The target was diphthamide biosynthesis protein 3.

Target sequence: MQGSVEIEDFEYDEETGTYSYPCPCGDRFLITREDLENGEDVATCPSCSLILRVIYDQKNRLYGGVSVK

Starting minibinder: PPSLPFKDILRMLKKISGVIKRHMPIEPRAEAIRTIVSLVQQGRSALEIVRIIMELVERMPISGSVRRAIIRELREIERQIERLLREVANQ

In silico complex, binder last:
């Protein structure tokens, strides 16, 4: 089963710089702000092998829409 | 063929794993969760997954009261999935 979720639907932890989204296994899919800045668009789960594709606007994250840090 | 929006699929799967985690003893719980993950990786639909998990629960070495509670909740989730599929088909 393949799919994607928009980054706006992820929960964000400012202390760790980590976006997360609930995984069917009971853990959470994770992707960091650094990962996104490096062009990654796959969130992974630390407890299982499931992955989740992340939809985001790269311009907002680095150049055209940088709003933090 | 029409399918559920992906966020609805994840929401239903989270409900299924939640039922397992709330009721099942630790050892059969781990087996059921691994099975859910495997079925997702195989590309099974949410409807197929809930039905396969109900069959697994029927065979597991758990108490009859735990089994009945789990099956009752999984059938409700099955009905929710069926309703969502009808709603998608009507759009």

All structures and effects on binding below were computed from a model's assessment of the interface, not measured.

The first change, S65T, altered a residue in binder helix 4 that had no stable target contact. This variant was predicted to bind no differently from the starting design, which remained the running best. Threonine did not engage the target either.

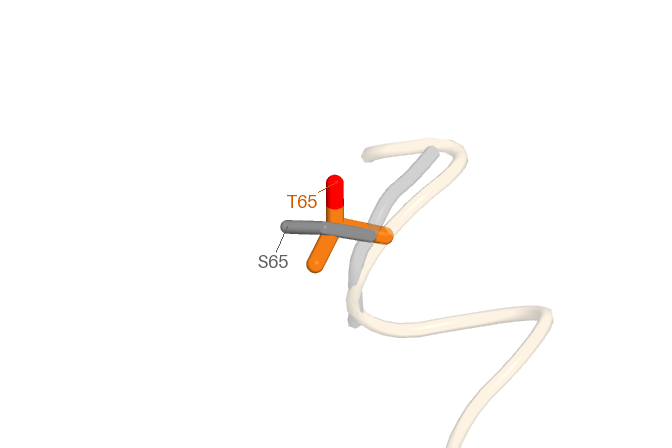
S65T, with the old side chain gray and the new one orange; target residues, blue in these close-ups, are too distant to appear. In every panel, a dashed line is a polar contact in that particular model; only those that persist from model to model count as bonds in the text.

K14T replaced a helix 1 lysine that rested against target P22. Predicted binding was stronger, and this became the running best. Threonine only grazed target P22, C23 and P24, but binder F6 reached target V5, and binder K21 gained a hydrogen bond to the target's G26 backbone. This proline-rich patch may prefer an uncharged neighbor.

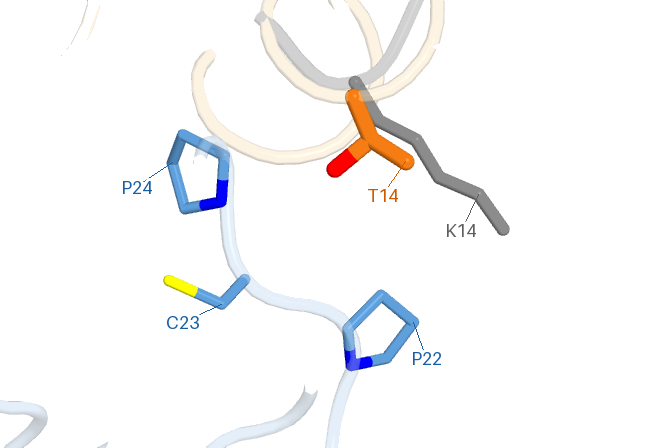
K14T beside target P22, C23 and P24.

V40I enlarged a helix 2 valine that touched target M1 and L50. Swapped into the running best, it did not alter modelled binding and was not kept. Isoleucine also reached target P24, but binder V37 lost target C48, perhaps an even trade.

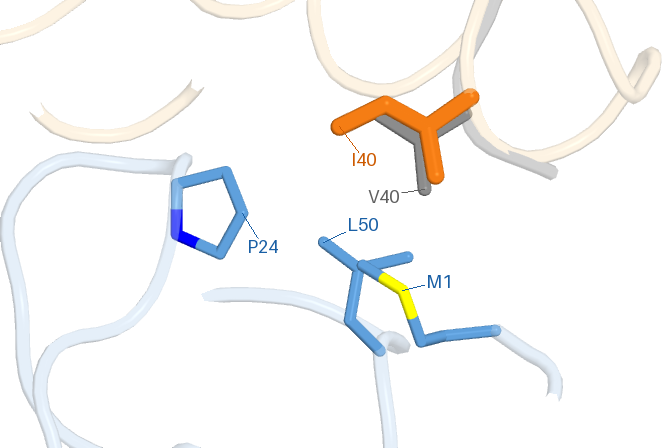
V40I with target M1, P24 and L50.

F6L+L13F+V37L changed three hydrophobic residues: F6 lay along target M1 through V5 and L52, L13 met target P24, and V37 met target C25, C48 and L50. The variant was predicted to be a far weaker binder than the running best. It could not be placed reliably, so contacts offered no explanation, though the larger residues at 13 and 37 may have crowded the interface.

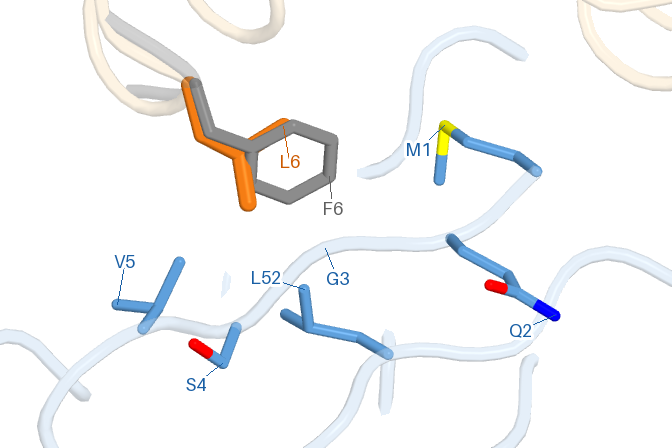
F6L, overlaid on the earlier design's pose, with target M1 through V5 and L52.

F6R alone put a charge in place of that same helix 1 ring. Computed binding fell below that of the running best. Arginine retained target G3, S4 and L52 but lost M1, Q2 and V5, suggesting that this site favors a nonpolar side chain.

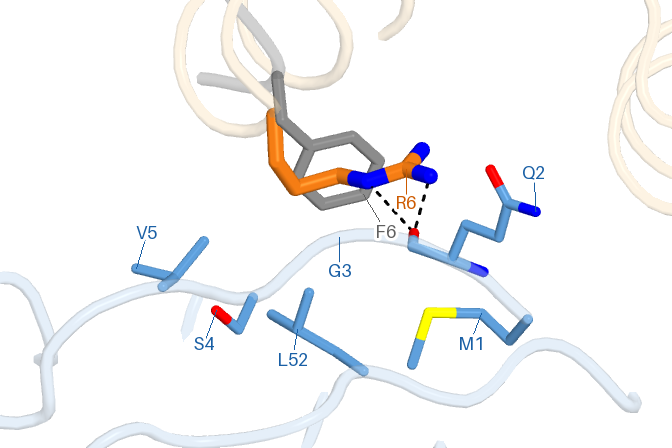
F6R with target M1 through V5 and L52.

Next came K7R+I33M+V37A. Binder K7 had touched target V5 and formed a salt bridge with target D9, while I33 and V37 both leaned on target C25. Together the changes severely impaired predicted binding, leaving no trustworthy pose. Alanine may have removed useful packing, but no single change could be blamed.

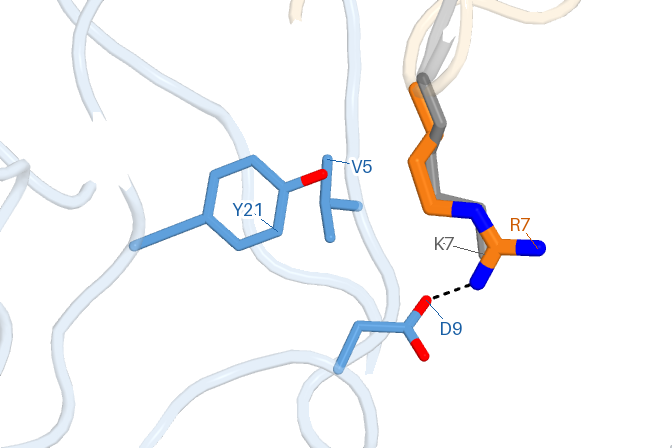
K7R with target V5, D9 and Y21.

I9L+I70V changed isoleucines in helices 1 and 4, neither in steady contact with the target in the running best. The variant was a stronger binder in the prediction, and both changes were carried forward. Binder L9 now met target M1, while V70 made no lasting contact. That made L9 the likelier contributor, although neither change was tried alone.

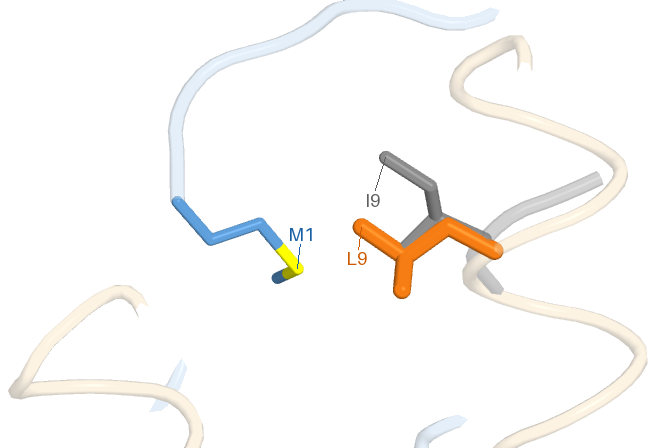
I9L beside target M1.

F6Y+I33V added a hydroxyl to the ring against the target's N-terminus and shortened the residue against target C25. Modelled binding was far weaker than that of the running best. V33 still touched C25, but Y6 lost target M1, S4 and V5. Binder L10 gained target L52, yet it and binder V40 both lost M1, and binder T14 lost target P22. The hydroxyl may have disturbed nonpolar packing, though I33V could have contributed.

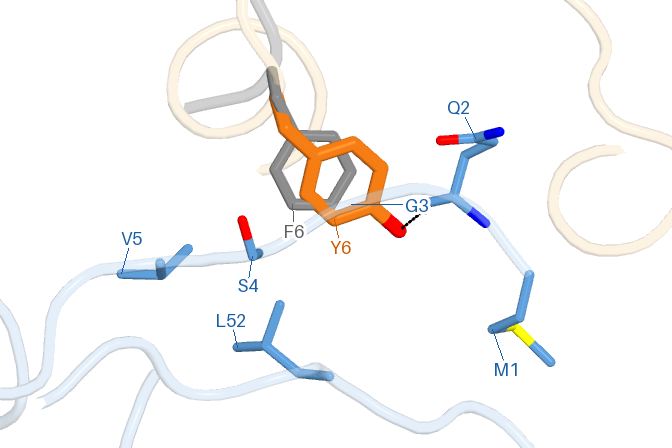
F6Y with target M1 through V5 and L52.

Q80E placed a negative charge at a helix 4 position without steady target contacts. It left predicted binding essentially unchanged and was set aside. Glutamate likewise stayed clear of the target.

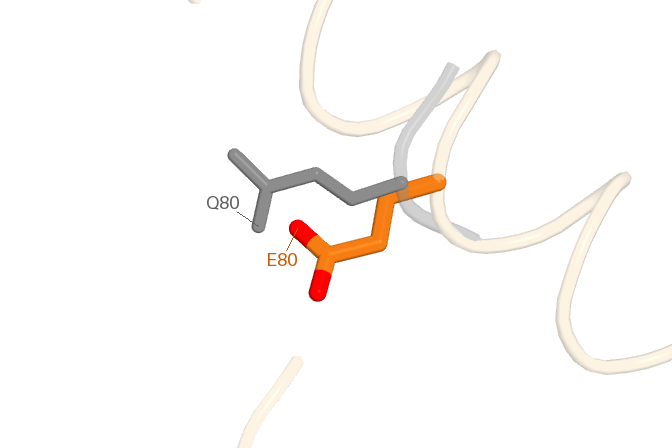
Q80E, with no target residue near enough to draw.

I26P+Q80E paired that change with a proline in helix 2, replacing an isoleucine that was also off the interface. This variant was computed to bind much like the running best, which stayed in place. Neither new residue engaged the target.

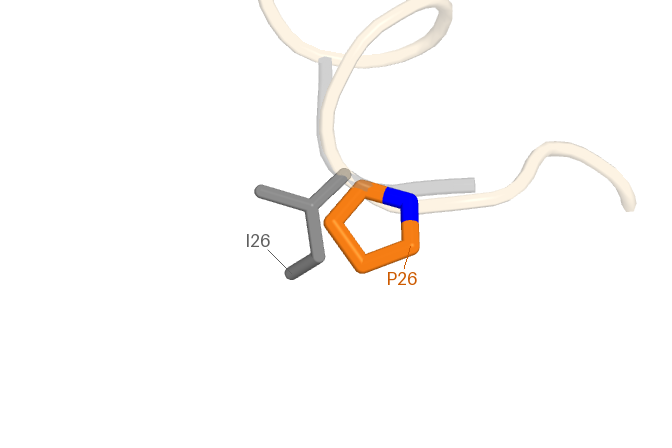
I26P, with no target residue within drawing range.

L9Y+T14F+Q80E combined the glutamate with aromatic rings where binder L9 touched target M1 and binder T14 touched target P22. Predicted binding was stronger, making this the running best. Y9 kept M1, and F14 spanned target P22 and G26. Binder K7 also reached target Y21, while binder S17 settled against target C25 and binder K21 hydrogen-bonded to that cysteine's backbone. Since Q80E alone had been neutral, one or both rings probably helped, perhaps by covering more of the target's loops.

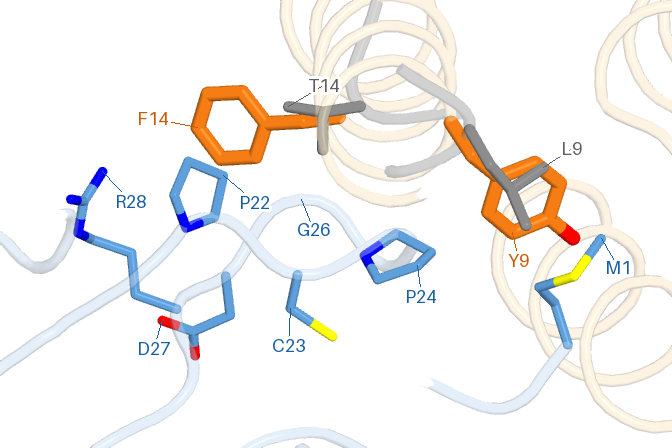
T14F and L9Y with target M1, P22, P24, G26 and nearby residues.

L10Y+F14T+I36F altered L10, which sat against target Y21 and P24, F14, which covered target P22 and G26, and I36, which only brushed P24. These changes sharply impaired modelled binding, and no dependable pose emerged. Losing the ring at 14 while adding bulk around P24 was a plausible cause, but there were no contacts to confirm it.

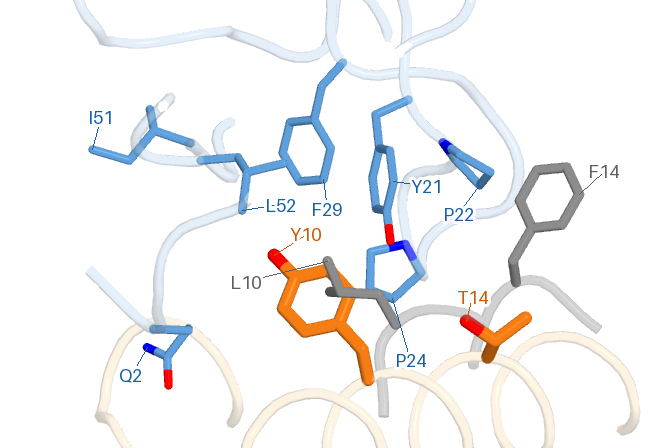
L10Y and F14T with target residues including Y21, P22, P24 and L52.

K7E+K21R+I36L changed the lysine paired with target D9, the lysine bonded to the target's C25 and G26 backbone, and the isoleucine skimming target P24. The variant was predicted to be a far weaker binder. E7 put a negative charge near D9, and R21 touched G26 without the hydrogen bonds. L36 met P24, while binder V40 lost it. Repulsion and lost hydrogen bonds probably both mattered.

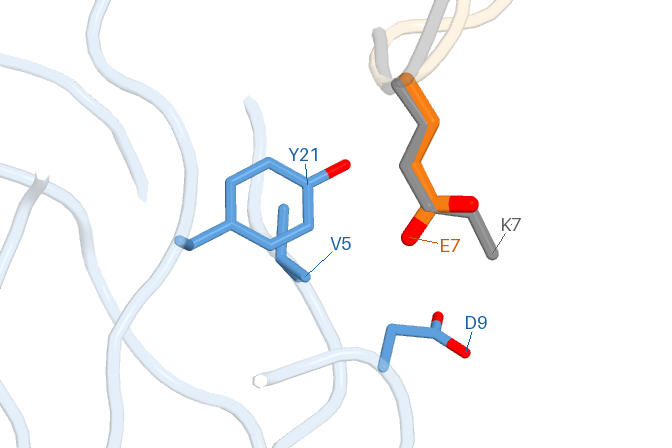
K7E with target V5, D9 and Y21.

F14V+S17T shrank the ring over target P22 and G26 and added a methyl to the serine that touched target C25 and bonded to the P24 backbone. Computed binding was weaker than that of the running best. T17 preserved the hydrogen bond, but V14 reached only P22. Binder K21 lost its bond to C25 and its packing against G26, and binder K7 lost target Y21. Reduced loop coverage seemed a likely cause, with either change potentially responsible.

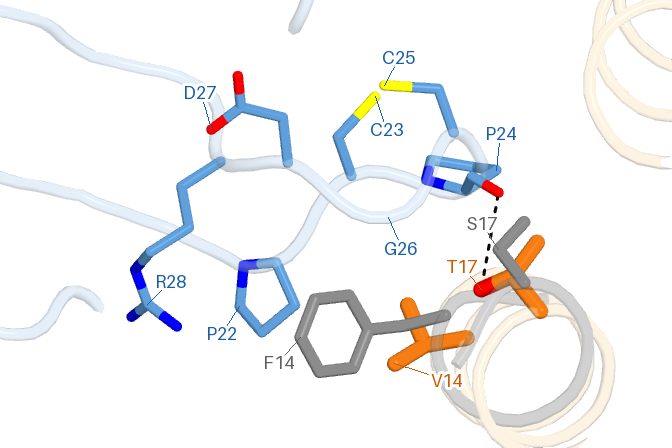
F14V and S17T with target P22 through R28.

F6L was then tried alone, replacing the ring against target M1 through V5 and L52. It did not appreciably alter predicted binding, so F6 stayed. Leucine held target M1, G3, S4 and V5, and binder L10 picked up target L52. Hydrophobic character therefore seemed to matter more than aromaticity, and the earlier F6L+L13F+V37L result probably owed more to its other changes.

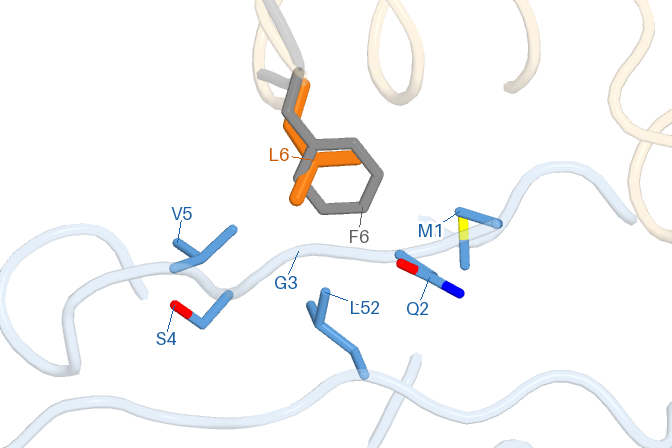
F6L with target M1 through V5 and L52.

F6S+L13M+I36W put a small polar residue in that ring's place and changed two residues bordering target P24. The variant was expected to bind far more weakly than the running best, and its position on the target was uncertain. Serine may have given up hydrophobic packing, and tryptophan may have been too large, but their effects were not separated.

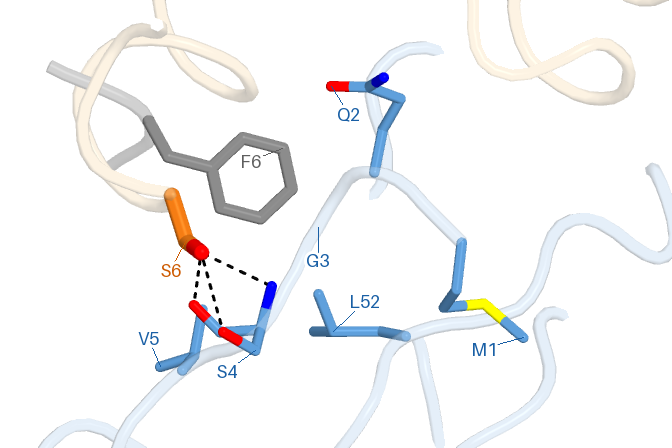
F6S with target M1 through V5 and L52.

F6Y+S17D+V40A changed the same ring, the serine bonded to target P24, and the valine against target P24 and L50. Modelled binding dropped far below that of the running best, with no reliable placement. Aspartate normally cannot donate a hydrogen bond to a backbone carbonyl as serine can, although either other change might also have hurt.

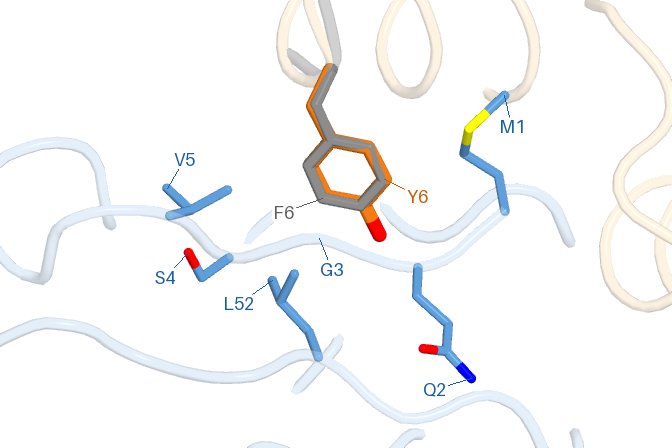
F6Y, superimposed on the earlier design's pose, with target M1 through V5 and L52.

L10V+V40M shortened the leucine against target Y21 and P24 and lengthened the valine against target P24 and L50. The pair impaired predicted binding. M40 added target M1, but binder V10 and K7 both lost Y21. Binder F6 also lost target S4, and binder K21 its bond to target C25. Leucine's reach may have helped seat helix 1, though methionine could also have shifted it.

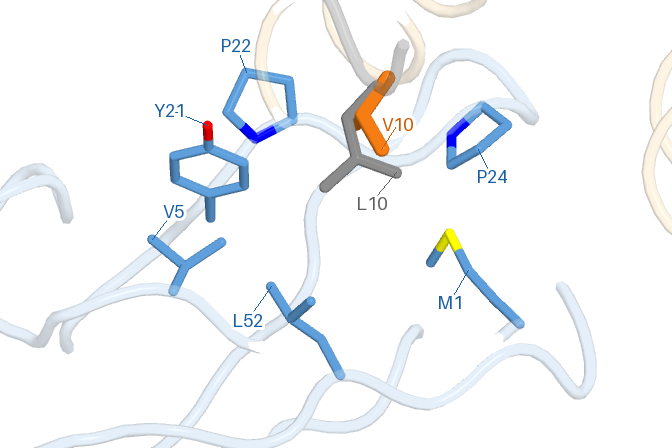
L10V with target M1, V5, Y21, P22, P24 and L52.

The overall best came from the L9Y+T14F+Q80E variant. It differed from the start by I9Y+K14F+I70V+Q80E and was predicted to bind far better.

Final sequence: PPSLPFKDYLRMLFKISGVIKRHMPIEPRAEAIRTIVSLVQQGRSALEIVRIIMELVERMPISGSVRRAVIRELREIEREIERLLREVANQ

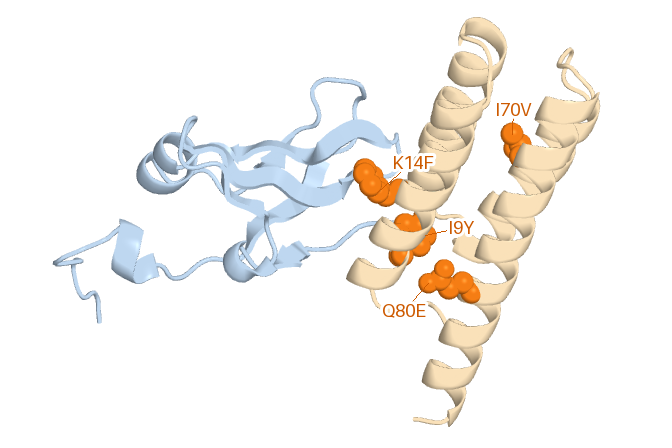
The final complex, with the target pale blue, the binder pale orange and side chains that differ from the start as orange spheres.

The predictions favored a largely hydrophobic face on binder helices 1 and 2. The target's N-terminal segment suited phenylalanine or leucine at binder position 6, with Y9 alongside. Target Y21 through G26 was covered by binder L10, L13, I33 and an uncharged residue at 14, phenylalanine in the best design. Compact nonpolar residues at binder 37 and 40 met target L50. Around this face, the favored polar partners were a positive K7 for target D9, hydrogen-bond donors S17 and K21 for the target's P24 through G26 backbone, and Q41 for target S49.

The predictions disfavored arginine at binder position 6. On the less certain evidence of combined changes, they also argued against other polar residues there, negative charge at 7 or 17, shorter side chains replacing L10 or F14, and bulky rings at 10, 13 or 36.